# Mutating a minibinder against a 4Fe-4S ferredoxin

The target is a 4Fe-4S ferredoxin from Eubacteriales, or possibly one domain of it. The site spans helices, loops and strands, and mixes nonpolar, polar and charged side chains.

Target sequence: MSKYYLYQDERKCIACRSCQVQCKVNKGLGVGPKLSQIVEVGQVNIAGIPKANYVYMSCFHCADPWCMAACPNKAIRKRPQDGIIYIDQDRCAGCKSCIMACPWSAPQWDARKNKTIKCDFCMDRIDEGKKPACVSACPTGSLEFVLTDQVPDTKRVRFAREILAGKVR

Starting binder, 86 residues: SLEARVLAILAQNLLGRRNYFNIVHHNMEAMRKQMEEGNFPSWDLAREAMREEIREMLQERGVSEAQQEAELETFAEMFDELRAQL

Backbone model:
């Protein structure tokens, strides 16, 4: 498991999509590939007013990554100091095996370069002491960048488990 | 009539109008924050990504193609006006 975790307090999410947009801007991505996505997963009533629930879905930087195991060129690497999973673009041959191997399809096809790209926790920003672009863009503080050795039982994590178990899509 | 049904749907989706404003407003603030931090974000990528999100939101809600184009045109004008103020 990565040393870092992206925590979401979904009660604070207003579905503005700033996290998604700023992720694309930071990674230089055009229309199509999304390294993160706000997903509507239901509604709740708060004082008689319906409110949708939104989950932020991105790479979970797994301890035993399916995408890394699927890569024939060993382009997908784990940083030893923090467990961040990234794709070495110079080694990527564009076979798309990692996209198919991820239960959440976190790796995405970048047609401009004929290679896959995926969330790398904005490791260039992290190494400079900055927050990931998605966290920095969140206007309500719904997304947080935290140190943890234990994944919180949040709606974001429960939704990911439902996908893995085949209960959703 | 179809027009009456479209107006009723739009009236029921007040949150959808708020989401549209939220997408524009908060992303412009995020771009300003990047510039204040000494970064040089691409405004063209931001416009393209915001347009993508707005179109997808409209499609998910079943908005007609004609109305999608009209609202995306409104977005383009709003983006240009907001950027010009920076």
């Amino acid at each position: 498991m990565s040393k870092y975790y992206l925590y979401q307090d979904e009660r604070k999410c207003i579905a503005c999509r700033s996290c998604q947009v700023q992720c694309k801007v930071n990674k230089g991505l055009g229309v199509g590939p999304k390294l993160s996505q706000i997903v509507e997963v239901g509604q709740v009533n708060i004082a008689g007013i319906p409110k949708a629930n939104y989950v932020y879905m991105s790479c979970f930087h797994c301890a035993d990554p399916w995408c890394m195991a699927a890569c024939p060129n060993k382009a997908i690497r784990k940083r030893p100091q923090d467990g961040i999973i990234y794709i070495d673009q110079d080694r990527c041959a564009g076979c798309k095996s990692c996209i198919m191997a991820c239960p959440w399809s976190a790796p995405q096809w970048d047609a401009r370069k004929n290679k896959t790209i995926k969330c790398d926790f904005c490791m260039d920003r992290i190494d400079e002491g900055k927050k990931p672009a998605c966290v920095s863009a969140c206007p309500t503080g719904s997304l947080e960048f935290v140190l943890t050795d234990q994944v919180p039982d949040t709606k974001r994590v429960r939704f990911a488990r439902e996908i893995l178990a085949g209960k959703v899509r | 009539s179809l027009e009456a049904r479209v107006l009723a749907i739009l009236a029921q989706n007040l949150l959808g109008r708020r989401n549209y404003f939220n997408i524009v407003h908060h992303n412009m603030e995020a771009m300003r924050k990047q510039m204040e931090e000494g970064n040089f974000p691409s405004w063209d990528l931001a416009r393209e990504a915001m347009r993508e999100e707005i179109r997808e939101m409209l499609q998910e809600r079943g908005v007609s193609e004609a109305q999608q184009e009209a609202e995306l045109e409104t977005f383009a004008e709003m983006f240009d006006e907001l950027r010009a103020q920076l």

The binder meets the site with its second and third helices. Every structure and every change in binding below comes from computation, not measurement. Mutations are always in the binder, and each mutant is built on and compared with the best design so far.

## N39Q + E52R

Loop residue N39 grazes target R125 and K130. In helix 3, E52 forms a salt bridge with target K24, rests on V31 and hydrogen-bonds to the G32 backbone. Is a colleague right to expect poorer binding from this mutant?

Yes, predicted binding is far poorer, and the mutant is dropped. R52 keeps the backbone bond but puts positive charge beside target K24 and K34. Repulsion is the likely cause, though N39Q may contribute.

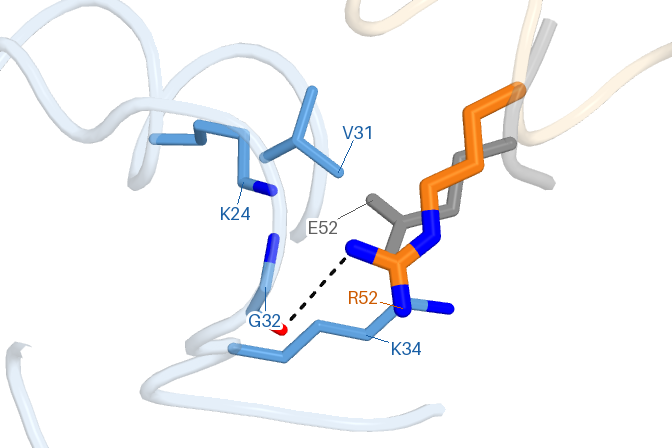
E52R beside target K24, V31, G32 and K34, with the old side chain gray, the new one orange and target residues blue. Only one of the repeated predictions is pictured each time, with dashes for its possible hydrogen bonds; the text follows the consensus of the predictions, so the two can differ.

## A46Y + E60D

In helix 3, A46 scarcely reaches target V21 and V25, and E60 only brushes target R17. In which direction, if any, does binding move?

Sharply downward in the prediction, so neither mutation stays. Y46 now lies against both valines and D60 remains marginal, while binder M50 loses target V21. The ring may crowd its neighbors, but the contacts do not clearly explain so large a loss.

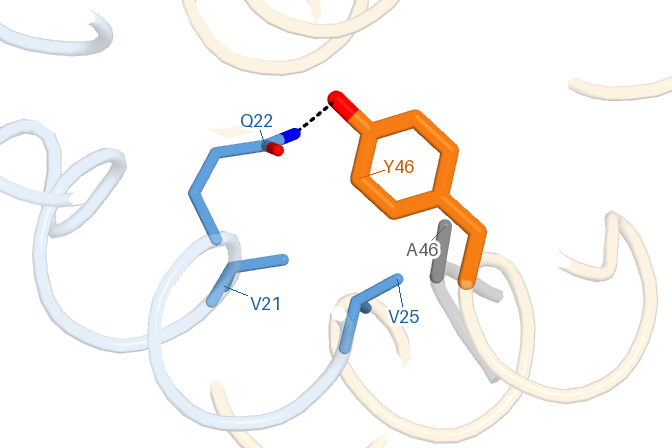
A46Y with target V21, Q22 and V25.

## E48A + E56D

Also in helix 3, E48 leans on target V31 and E56 pairs with target K34. Does shortening both disrupt association?

No, predicted association is about the same, and the starting design is retained. A48 nearly loses the valine, while D56 keeps the salt bridge. This suggests that the contact at 48 is dispensable and that either acid serves at 56.

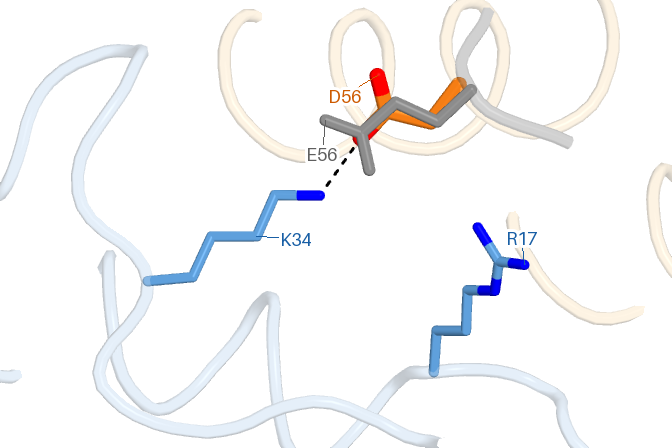
E56D with target R17 and K34.

## K33T + M57F

K33, in helix 2, hydrogen-bonds to the backbone of target S136, and M57, in helix 3, skims target R17. If you order this mutant, should you expect better or worse binding?

Neither: modelled binding is comparable, and the mutations are not kept. T33 loses the bond, but binder E37 gains one to target S136, which may compensate. F57 stays at the fringe of the interface.

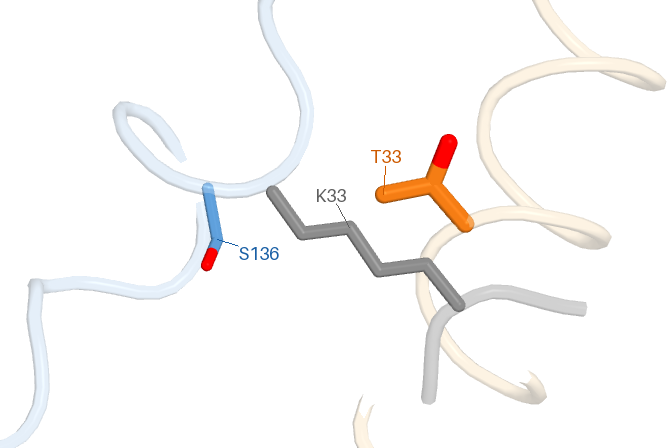
K33T with target S136.

## E52D + E53K

E52 pairs with target K24. Its neighbor E53 forms salt bridges with target R17 and K34 and a hydrogen bond with Q20. A colleague suspects this mutant binds more poorly; does the prediction agree?

Yes, by a wide margin, and the mutant is discarded. It cannot be placed reliably on the target, so its contacts are unknown. Plausibly K53 is repelled by the basic patch, and the shorter D52 may reach it less well.

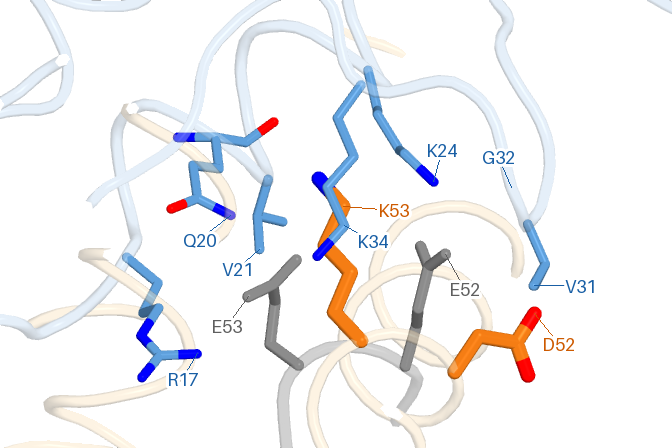
E53K and E52D, laid onto the earlier design's pose, with target R17, Q20, K24, V31 and K34.

## P41Y + E48F

Loop residue P41 lightly touches target V25, and E48 rests on target V31. Which way does binding go with aromatic rings here?

Computed binding falls steeply, and both mutations are dropped. No dependable bound structure emerges to explain why. One ring or both may be too bulky to fit along this edge of the site.

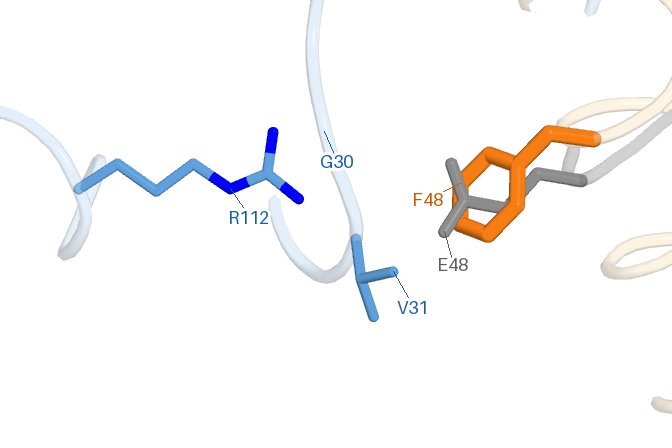
E48F with target G30, V31 and R112.

## I23L + E52Y

I23, in helix 2, sits against target R17, while E52 engages target K24, V31 and G32. Do these mutations disrupt association?

Yes, predicted association is weaker, so the starting design stands. L23 touches target C16 as well as R17. Y52 lies on target V31 and K34 but lacks the glutamate's salt bridge and backbone bond. That loss probably outweighs gains elsewhere, such as binder E56 pairing with target R17, although I23L could share the blame.

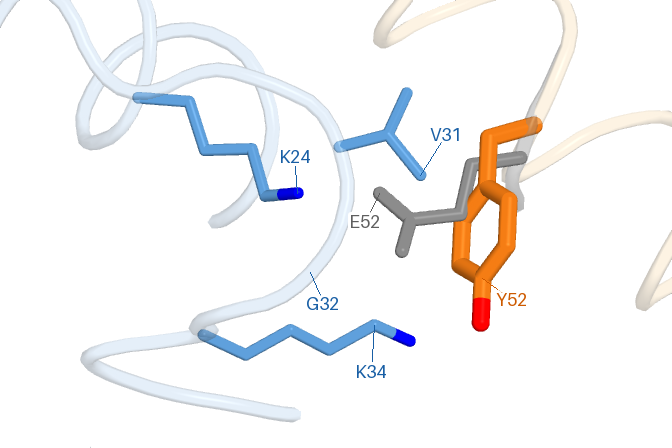
E52Y with target K24, V31, G32 and K34.

## A30D + E48Q

A30, in helix 2, nestles against target Q22 and A137, and E48 contacts target V31. For someone deciding on an order, does this mutant bind better or worse?

Much worse, by prediction, and it is set aside. Q48 keeps its contact and D30 hydrogen-bonds to target S136, but the binder shifts: its N22 leaves target C16, and its H26 leaves target I14 and C16. A larger, charged residue in the alanine's snug space probably displaces helix 2.

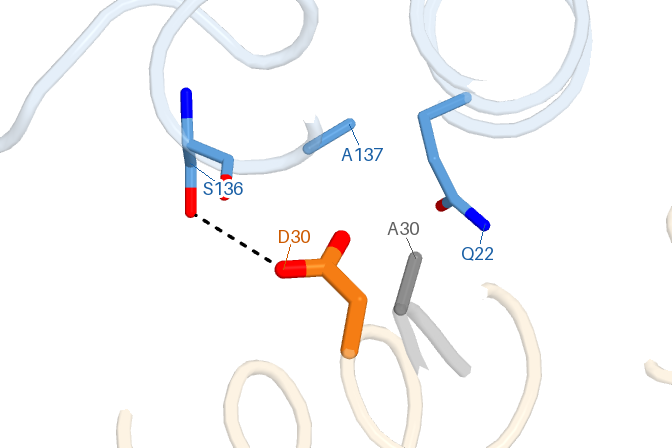
A30D with target Q22, S136 and A137.

## H26Y + A49L

H26, in helix 2, lies on target I14, C16 and P139. A49, in helix 3, touches target V21 and K24. Is it true, as a colleague thinks, that this mutant binds more poorly?

No, it is predicted to bind more strongly and becomes the best design so far. Y26 keeps the histidine's partners, while L49 adds target V25 and V31. Elsewhere, binder L7 and L10 reach target I49, and binder Q34 hydrogen-bonds to target R125. Fuller coverage of nonpolar surface is the likely benefit, though neither mutation can be credited alone.

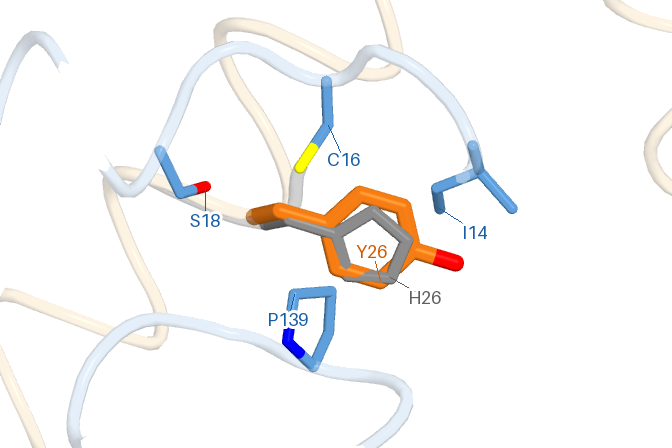
H26Y with target I14, C16, S18 and P139.

## Q34N + P41L

With Y26 and L49 in place, Q34 in helix 2 bonds to target R125, and P41 still grazes target V25. In which direction does binding change, if at all?

There is no clear predicted change, and the pair is not kept. L41 settles against target V25, but the shorter N34 loses its bond, binder E37 loses a salt bridge to target R125, and the contacts with target I49 go. Gains and losses may cancel.

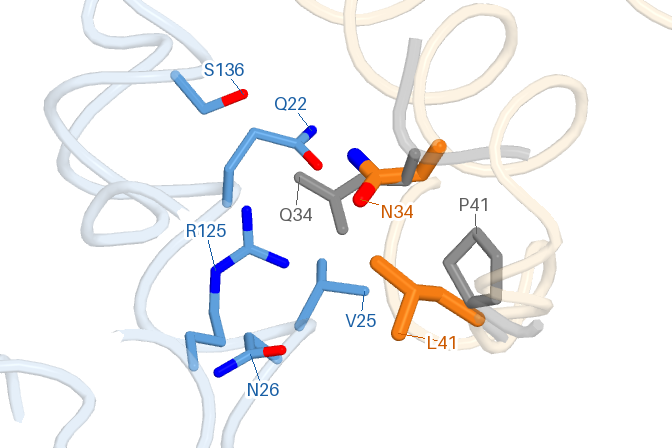
Q34N and P41L with target Q22, V25, N26, R125 and S136.

## N27W + E53W

N27, in helix 2, fits against target S18 and V21 and hydrogen-bonds to Q22. E53 holds target R17, Q20 and K34. Does tryptophan at both positions disrupt association?

Yes, severely in the prediction, and the mutant is rejected. Its placement on the target is uncertain. These central positions probably lack room for such large rings, and W53 cannot supply the acid's charge.

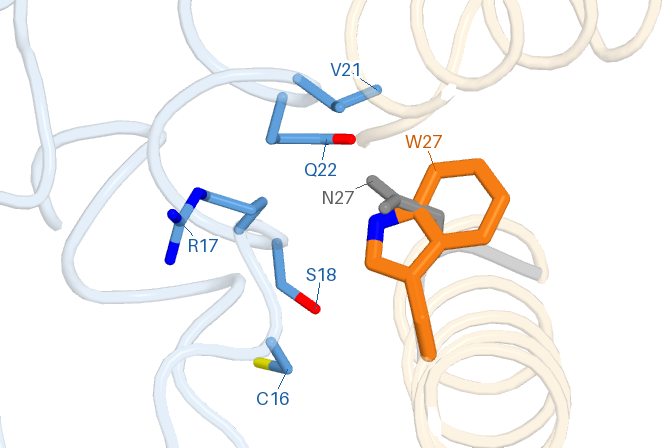
N27W with target C16, R17, S18, V21 and Q22.

## N39T + E52P

N39 now hydrogen-bonds to target K130, and E52 still engages target K24, V31 and G32. Would ordering this mutant get you a better or a worse binder?

A far worse one is expected, so neither mutation is carried forward. T39 loses its bond, and P52 keeps only the contact with target V31. The missing polar contacts probably matter, and proline, lacking a backbone NH, may also strain helix 3.

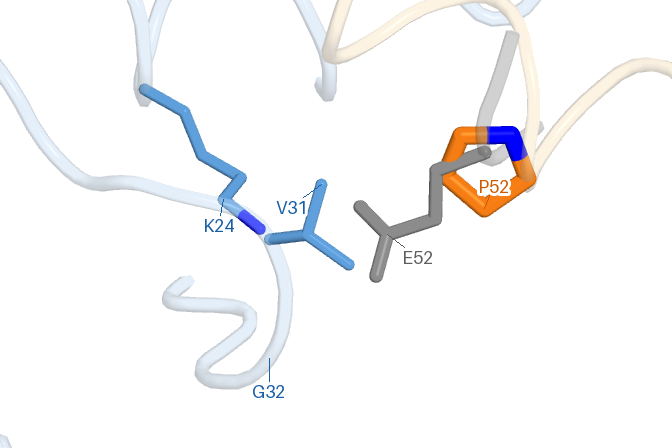
E52P with target K24, V31 and G32.

## S42F + E52F

Loop residue S42 only brushes target V25, whereas E52 has its salt bridge to target K24. Should you believe a colleague who anticipates poorer binding?

Yes, computed binding is far poorer, and the mutant is dropped. There is no trustworthy bound structure to inspect. S42F may contribute, but the result fits the other replacements at 52, which together suggest a preference for glutamate.

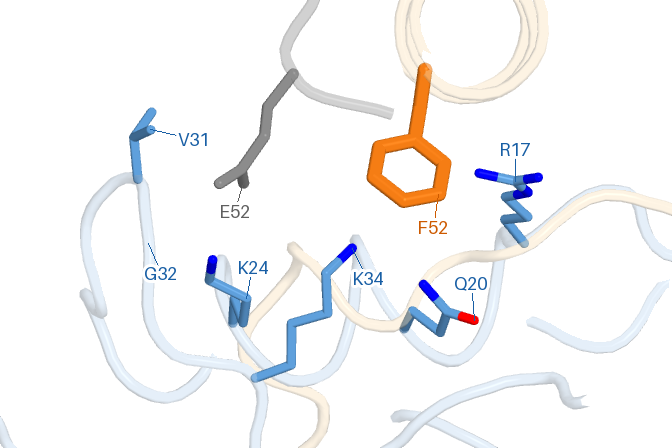
E52F, laid onto the earlier design's pose, with target R17, Q20, K24, V31, G32 and K34.

## N27R + M31Q

N27 contacts target S18, V21 and Q22. One helical turn along, M31 hardly reaches target Q22 and V25. Does binding go up, go down or hold?

It goes far down in the prediction, and the mutations are discarded. No reliable binding position is found. Like tryptophan, arginine may be too large for position 27, though neither is tested alone.

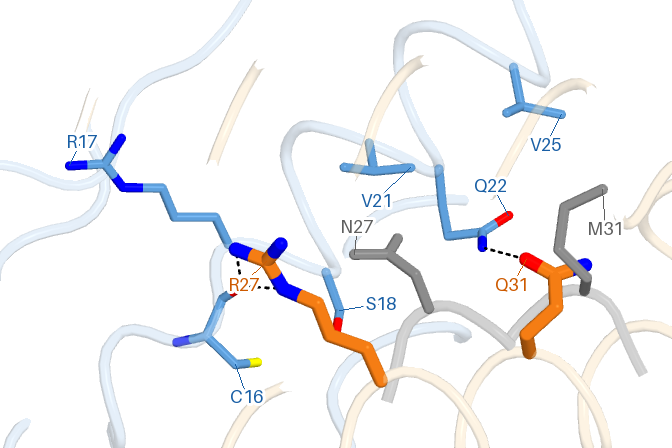
N27R and M31Q with target C16, R17, S18, V21, Q22 and V25.

## N13D + E71G

N13 lies in a loop and E71 in helix 4, and neither makes lasting contact with the target. Does changing them disrupt association?

No, predicted association is greatly promoted, and both mutations are kept. D13 and G71 make no lasting contact either, yet hydrogen bonds appear from binder N19 to target Y54, from binder N22 to the backbone of target I14, and, through backbone, between binder Y26 and target S18. Binder N27 loses its bond to target Q22, and the contacts with target I49 disappear. The mutations may alter how helix 2 is seated, but the contacts do not establish a cause.

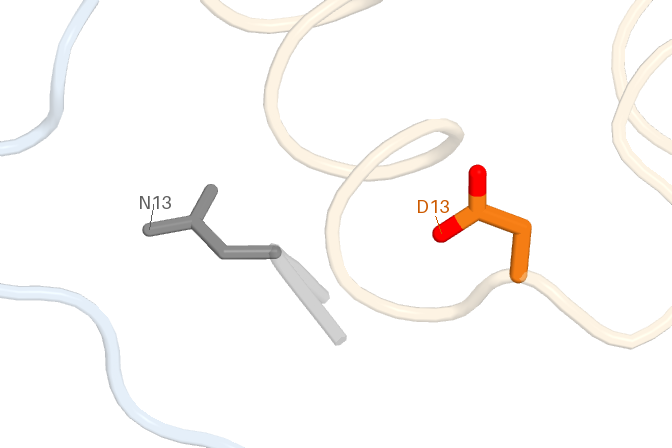
N13D, with the old binder laid onto the new pose and no target residue near enough to draw.

## H26Y + A49L + N13D + E71G

The best design overall carries these four mutations. It is predicted to bind far better than the start, and its interface is modelled with confidence.

Final sequence: SLEARVLAILAQDLLGRRNYFNIVHYNMEAMRKQMEEGNFPSWDLARELMREEIREMLQERGVSEAQQEAGLETFAEMFDELRAQL

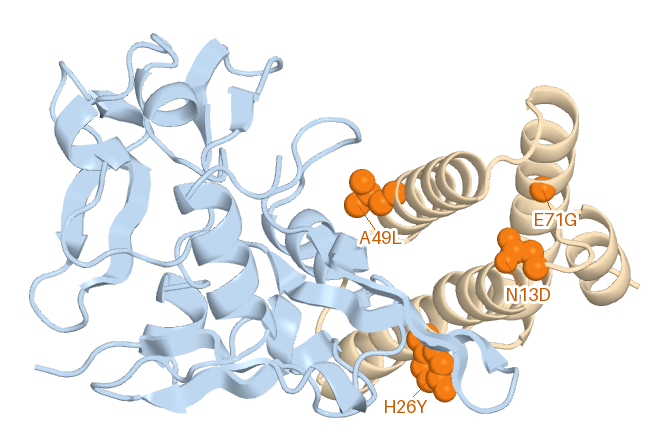
The whole final complex, with the target pale blue, the binder pale orange and side chains that differ from the start as orange spheres.

## What this target wants

Because mutations come in pairs, preferences at single positions are inferences. On binder helix 3, the predictions favor acids facing the target's basic patch: E53 at target R17 and K34, supported by E60 and by either acid at 56. They also favor glutamate at 52, although in the final model it retains only its contact with target V31. Nearby, leucine at 49 suits the surface of target K24, G30 and V31.

On helix 2, they favor an aromatic ring at 26 over target I14, C16 and P139, a nonpolar residue at 23, compact asparagine at 27 and small alanine at 30, with binder N19 and N22 supplying hydrogen bonds. Away from the interface, D13 and G71 are favored together.

The predictions argue against positive charge at binder positions 52 and 53, proline or aromatic rings at 52, bulk at 27 and aspartate at 30. Aromatic rings at 41, 42, 46 and 48 also appear only in mutants with much poorer predicted binding, so extra nonpolar bulk seems useful only where it fits.